# Mutating a minibinder against an EexN family lipoprotein

The target is an EexN family lipoprotein from Enterobacterales.

Target sequence: MKRIFIATIAVSITLILSGCDEKNPREWYIEHHNEMIDKYTECLLDGTWDIKVCQNARDAIKHERNSPDVQKGLKEAYAKLDAKLSTQSIPDLNNVR

Starting minibinder: SEAAKRFYRKGMKELKKGTDEKTHRKIRKILIAQLDEAEENGEFPGEVFSAYEEVIRELKKLQSQ

Predicted starting complex, target first:
Amino acid sequence: MKRIFIATIAVSITLILSGCDEKNPREWYIEHHNEMIDKYTECLLDGTWDIKVCQNARDAIKHERNSPDVQKGLKEAYAKLDAKLSTQSIPDLNNVR
Amino acid sequence: SEAAKRFYRKGMKELKKGTDEKTHRKIRKILIAQLDEAEENGEFPGEVFSAYEEVIRELKKLQSQ
């Protein structure tokens, strides 16, 4: 509501689809805890720590970690990791032998 | 990284106690504690995951003997 700029920028379409990816910097995540935690959880479960969006979410979490909401969200992310690992097993290595 | 070394040592120590589901659960709890500490300190967590995979690979090896 507040940030509406409607306006109009209709021409903008050619300008930049800016609303999409560039809205994921660290500062944006600091203001959007649900999205911060969701992205961190994806990174945690996928193991993709070297992409910028995951780094931004981690940096935001480092700044927001004293917030009870963020602490609760991290515990939920770790619970999802635990559940995934508990049903998956070992790496599919048939092994060496 | 120190978190990965500490995880590996603790995980292998649990394997000396057994290789059942209780052991796997203890190793997962250790993993999560080390990941949480790495995030608190701003450290890269990928090496802890690699160490976890090594410990779990050893657990599977012991189970198949």

Every structure and binding effect here comes from computation, and none of the binders has been made or assayed.

## Helix 2 and the target's D82 to S86 patch

Round 1 makes R28->M, D36->P and F44->M in the binder, and the variant ranks far lower than the starting design, our baseline. It cannot be placed reliably on the target. In the baseline, R28 forms a salt bridge with target D82 and lies along L85 and S86, D36 hydrogen bonds to target Y78, and F44 rests on target W49. Methionine cannot supply that salt bridge, and proline may distort helix 2.

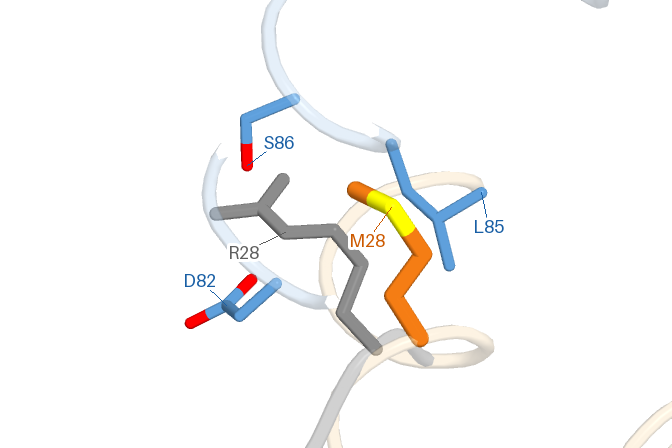
R28->M beside target D82, L85 and S86, with the old side chain gray, the new one orange and target residues blue. Dashes in these pictures mark polar contacts in a single prediction; the text goes by what most predictions agree on, which may be fewer bonds.

Round 2 tries R28->H, D36->I and I56->F. Predicted affinity decreases sharply. H28 reaches only target L85, I36 touches target Y78 but cannot hydrogen bond to it, and F56 keeps the contact with target I90. The binder also slides, and its E39 no longer nestles against target Y40 and R58. The lost polar pairings plausibly outweigh the nonpolar contacts picked up in the move.

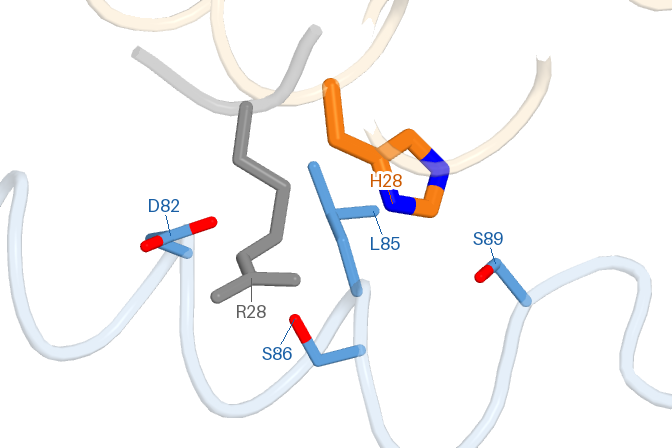
R28->H with target D82, L85, S86 and S89.

Round 3 combines R28->N, G42->E and Y52->I, and is computed to be strongly unfavorable. No dependable binding mode emerges. Asparagine is neutral and much shorter than arginine, while isoleucine removes the ring that leaned on target L85, so that patch may suffer twice. G42, in a loop, had only grazed target R58 and K62.

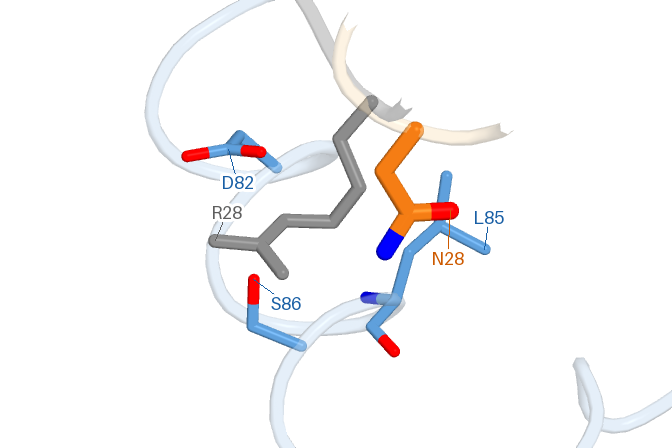
R28->N near target D82, L85 and S86.

With R28->H, I32->E and Y52->I in round 4, predicted affinity is far lower. The docking is uncertain, but the baseline suggests a reason. Binder I32 sits against target Y78 and D82, so glutamate there would put acid beside acid just as the compensating arginine disappears.

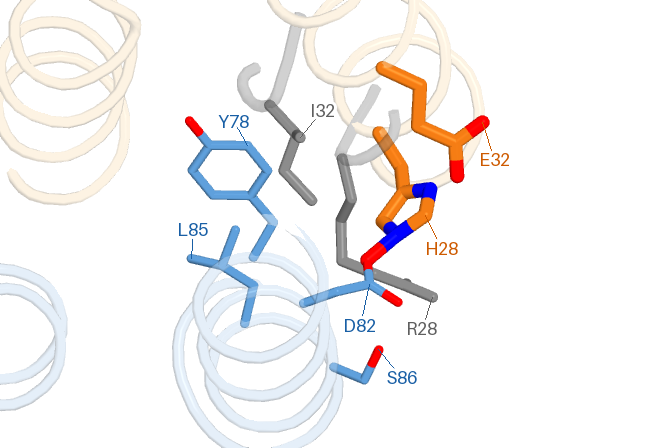
R28->H and I32->E with target Y78, D82, L85 and S86.

Round 5 introduces R28->M, I32->V and K60->L, and the modelled interaction gets much weaker. Again the binder finds no convincing position. Besides losing the salt bridge, it has less side chain to offer target Y78. K60, on helix 3, had touched target I90, and any benefit from a leucine there is hidden.

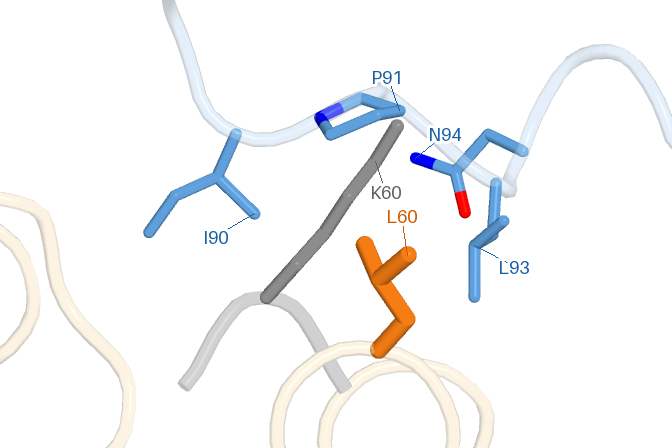
K60->L near target I90, P91, L93 and N94.

In round 6, R28->N, I32->K and L35->N rank far lower. The complex is too uncertain to read contacts from. L35 had brushed target L44, Y78 and L81, so two nonpolar residues facing this greasy surface become polar. Lysine could in principle pair with target D82, but it does not rescue this combination.

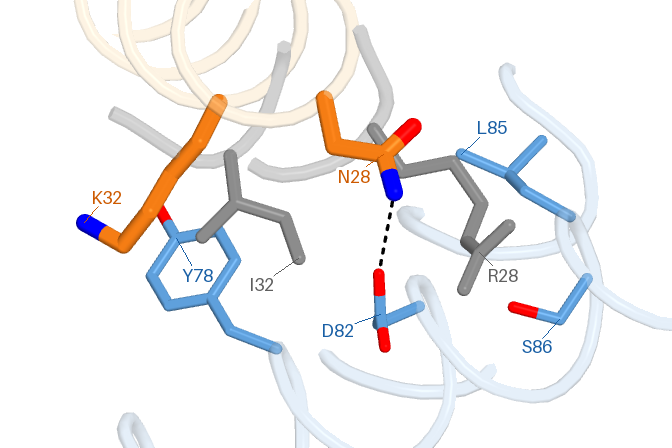
R28->N and I32->K with target Y78, D82, L85 and S86.

Round 7 brings R28->G, G42->A and R57->E, and predicted affinity decreases steeply. Lacking a side chain, G28 only skims target L85. A42 meets target K62, and E57 loses a faint contact with target L93. The binder repositions, its K29 pairing with target D82 and its D36 losing the hydrogen bond to target Y78. A substitute salt bridge is apparently not enough here.

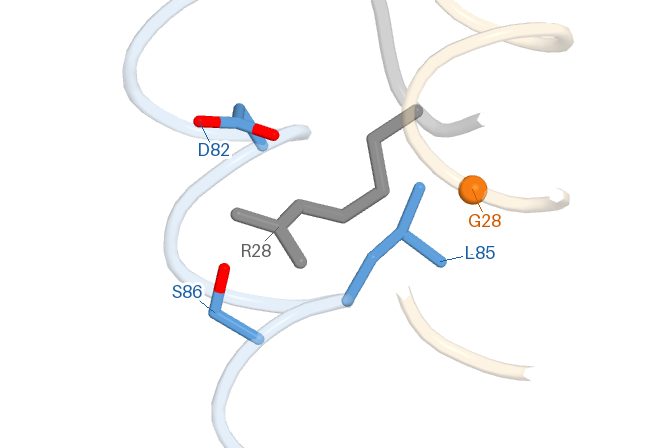
R28->G beside target D82, L85 and S86.

Round 8 tests R28->Q, Y52->F and L59->Y, and predicted affinity is essentially unchanged. Q28 lies against target L85 and hydrogen bonds to its backbone, while binder R25 and K29 take over pairing with target D82. F52 lets go of L85, Y59 reaches target I90, and the D36 hydrogen bond disappears. A long polar side chain, helped by charged neighbors, may therefore stand in for R28. The starting design remains the baseline.

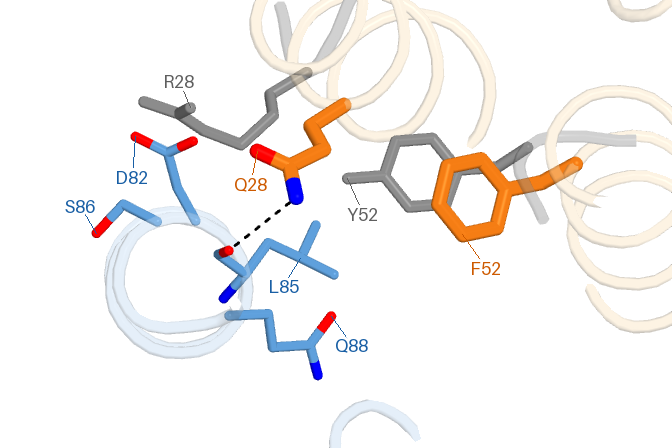
R28->Q and Y52->F with target D82, L85, S86 and Q88.

The round 9 set, R28->H, P45->Y and F49->M, is computed to be highly unfavorable. No trustworthy arrangement is found. In the baseline, P45 tucks against target W49 and R58, and F49 against target L81. Histidine at 28 is again suspect, though its effect cannot be separated from the other two.

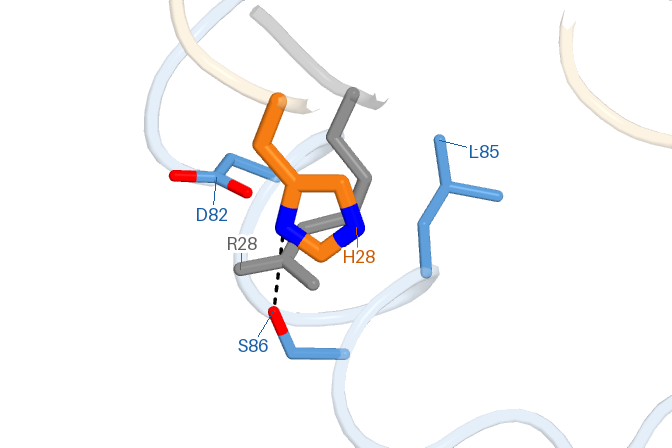
R28->H near target D82, L85 and S86.

## Helix 2 along the target's Y78, R58 and R65

Round 10 makes I32->F, E43->A and R57->E, and predicted affinity is lower. F32 trades target Y78 for L81 while still touching D82, and binder D36 loses its hydrogen bond to Y78. The rigid ring may fit this site poorly. A43 retains the hydrogen bond to target R58, which uses the binder's backbone, and E57 makes no lasting contact.

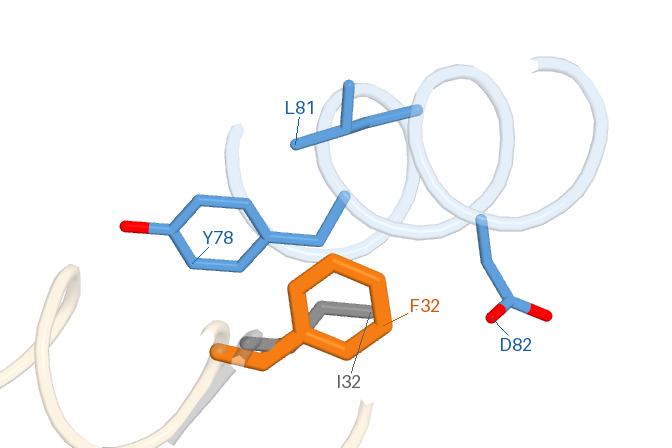
I32->F among target Y78, L81 and D82.

After I32->M, E40->S and K60->R in round 11, the variant ranks about level with the baseline, which stays in place. Flexible M32 keeps target Y78 and D82 and adds L81. S40 hydrogen bonds to target R65, while R60 loosens the contact with target I90. The D36 hydrogen bond is lost here too, so that loss alone is unlikely to explain round 10.

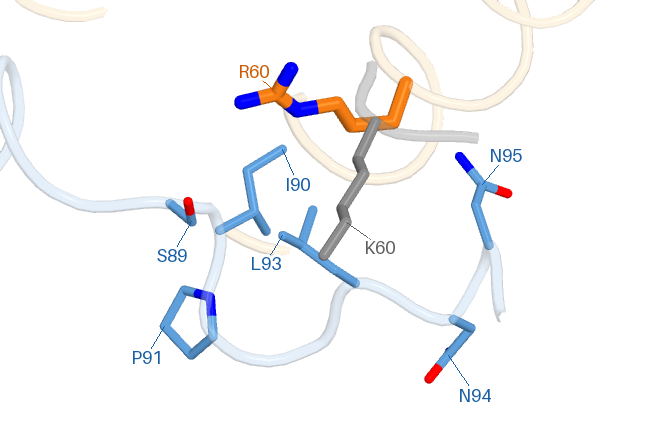
K60->R near target S89, I90, P91 and L93.

Round 12 pairs D36->L with E39->W. The modelled interaction gets far weaker, with no credible placement. Binder E39 had formed a salt bridge with target R58 and a hydrogen bond with target Y40. Tryptophan cannot pair with that charge and may crowd the site, and leucine removes another acid from a face that meets basic target residues.

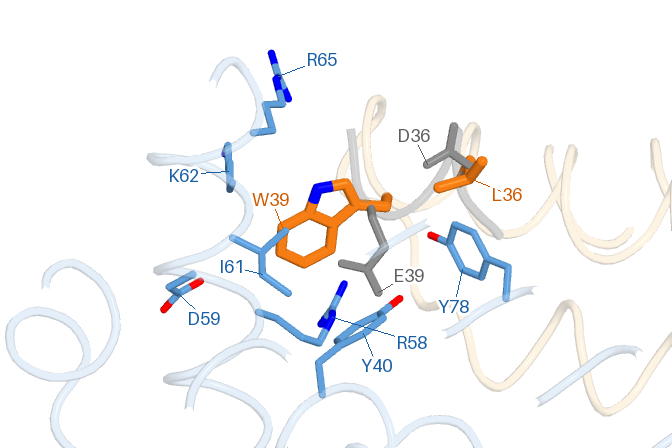
E39->W and D36->L laid onto the baseline's pose, with target Y40, R58, K62, R65 and Y78.

## Helix 3, the loops and the target's C-terminal tail

Round 13 tries K26->R and I56->M, and predicted affinity increases. Neither residue at 26 engages the target, and M56 rests against target I90 as isoleucine did. Methionine's flexibility or stronger helix preference might help, but the contacts do not explain the gain. Both mutations enter the baseline.

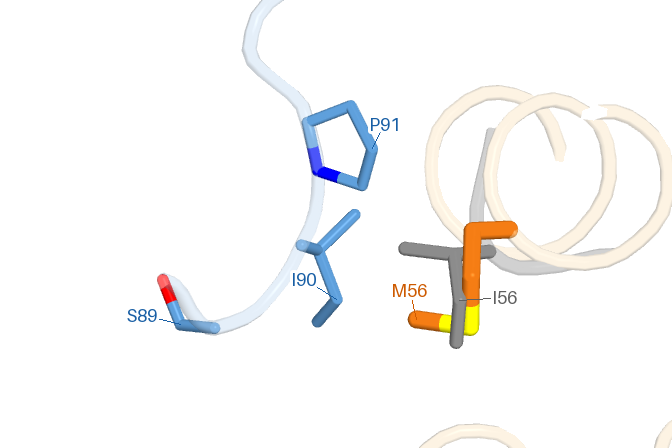
I56->M beside target S89, I90 and P91.

Round 14 introduces T19->V, E40->K and L59->R, which together are computed to be favorable. V19 is away from the interface. K40 lies against target R65 despite their like charges, and R59 and M56 both part from target I90. Meanwhile, binder F49 gains target L93, Y52 gains target P91, and E53 hydrogen bonds to the backbone of L93. This new fit to the target's tail may account for the gain, and all three mutations are carried forward.

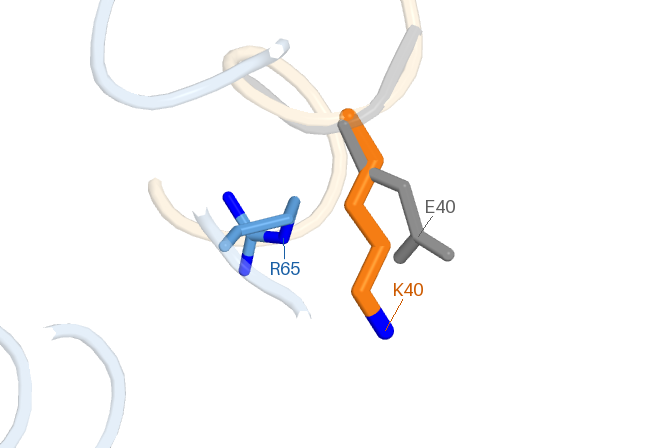
E40->K next to target R65.

In round 15, R28->S, L35->M and Y52->F rank far lower than the updated baseline. The model offers no reliable complex. Y52 had been touching target L85, P91 and L93, and L35 was a marginal contact. Since F52 was tolerated in round 8, the likelier problem is serine, which is too short to cover target D82, L85 and S86 as arginine does.

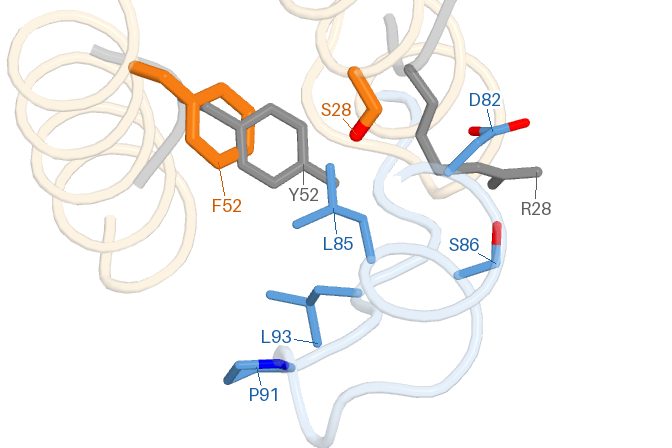
R28->S and Y52->F with target D82, L85, S86, P91 and L93.

With P45->Y and G46->I in round 16, predicted affinity decreases. Y45 keeps target W49 and R58, adds target L44 and hydrogen bonds to target Y40. However, position 46 loses its backbone hydrogen bond to target N94, and binder F44 and F49 both leave target W49. Extra bulk at the start of helix 3 may displace neighboring contacts.

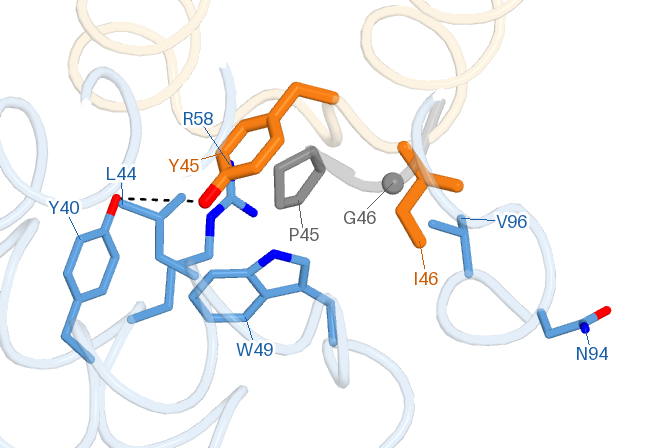
P45->Y and G46->I with target Y40, L44, W49, R58 and N94.

Round 17 makes Y8->K, F44->P and F49->M, and the modelled interaction gets stronger. Position 8 stays clear of the target. P44 gives up target W49 and just grazes R58. M49 only brushes target L81 and L85, whereas F49 had engaged target L44, W49, L81, L93 and N94. Binder I32 also leaves target D82, and E53 loses its hydrogen bond. The contacts do not explain the gain, though proline might stiffen the loop. This variant becomes the baseline.

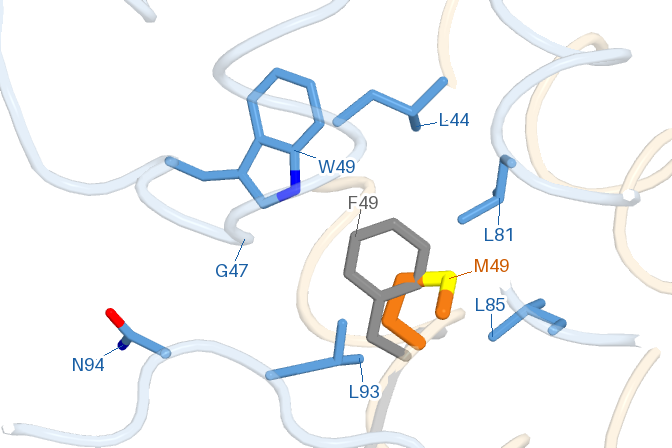
F49->M among target L44, W49, L81, L85, L93 and N94.

Round 18 applies K13->R, S50->A and E53->F, and predicted affinity holds roughly steady. Positions 13 and 50 remain out of contact. F53 settles on target P91 and M56 returns to target I90, but binder E39 loses its hydrogen bond to target Y40. These effects may cancel, and the baseline is retained.

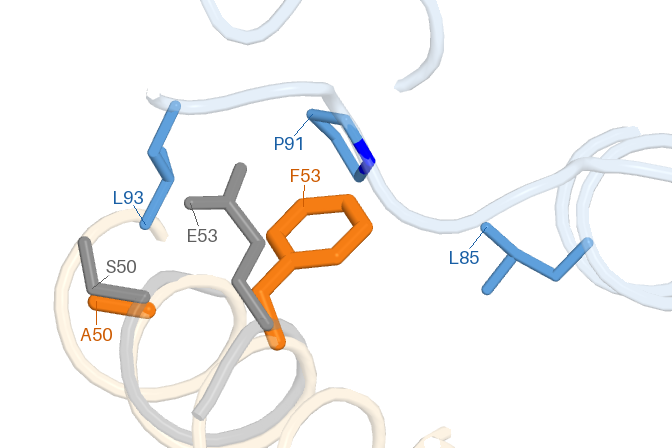
E53->F and S50->A near target L85, P91 and L93.

## The whole interface

The best design is the round 17 variant, carrying Y8->K, T19->V, K26->R, E40->K, F44->P, F49->M, I56->M and L59->R. It ranks far higher than the start, and its interface is predicted with confidence.

Final minibinder: SEAAKRFKRKGMKELKKGVDEKTHRRIRKILIAQLDEAEKNGEPPGEVMSAYEEVMRERKKLQSQ

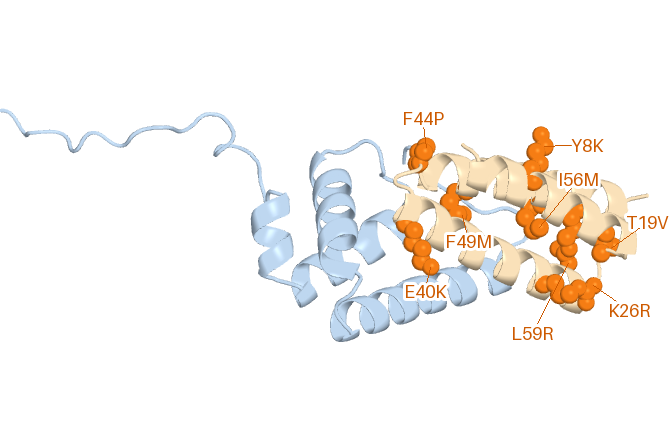
The final complex, with the target pale blue, the binder pale orange and side chains that differ from the start shown as orange spheres.

Because mutations always came in groups, these preferences are inferences. The predictions favor keeping the core of helix 2. Binder position 28 suits a long polar side chain, preferably arginine, to pair with target D82 and cover L85 and S86. Glutamine is the only substitute seen without a steep drop. Position 32 suits isoleucine or methionine against target Y78. Acids fit at 36 and 39: in the final model, D36 touches target Y78 and pairs with R65, while E39 engages target Y40 and R58.

Beyond that helix, the binder's backbone at 43 hydrogen bonds to target R58, compact P45 fits against target W49 and R58, and aromatic Y52 covers target L85. Position 40 is permissive, accepting glutamate, serine or lysine near target R65. Contacts with the target's tail come and go, and more of them need not raise predicted affinity.

The predictions argue against short or nonpolar residues at 28, charge or a bulky ring at 32, hydrophobic replacements for the acids at 36 and 39, and added bulk at 45 and 46. They favor preserving these central contacts while varying the residues around them.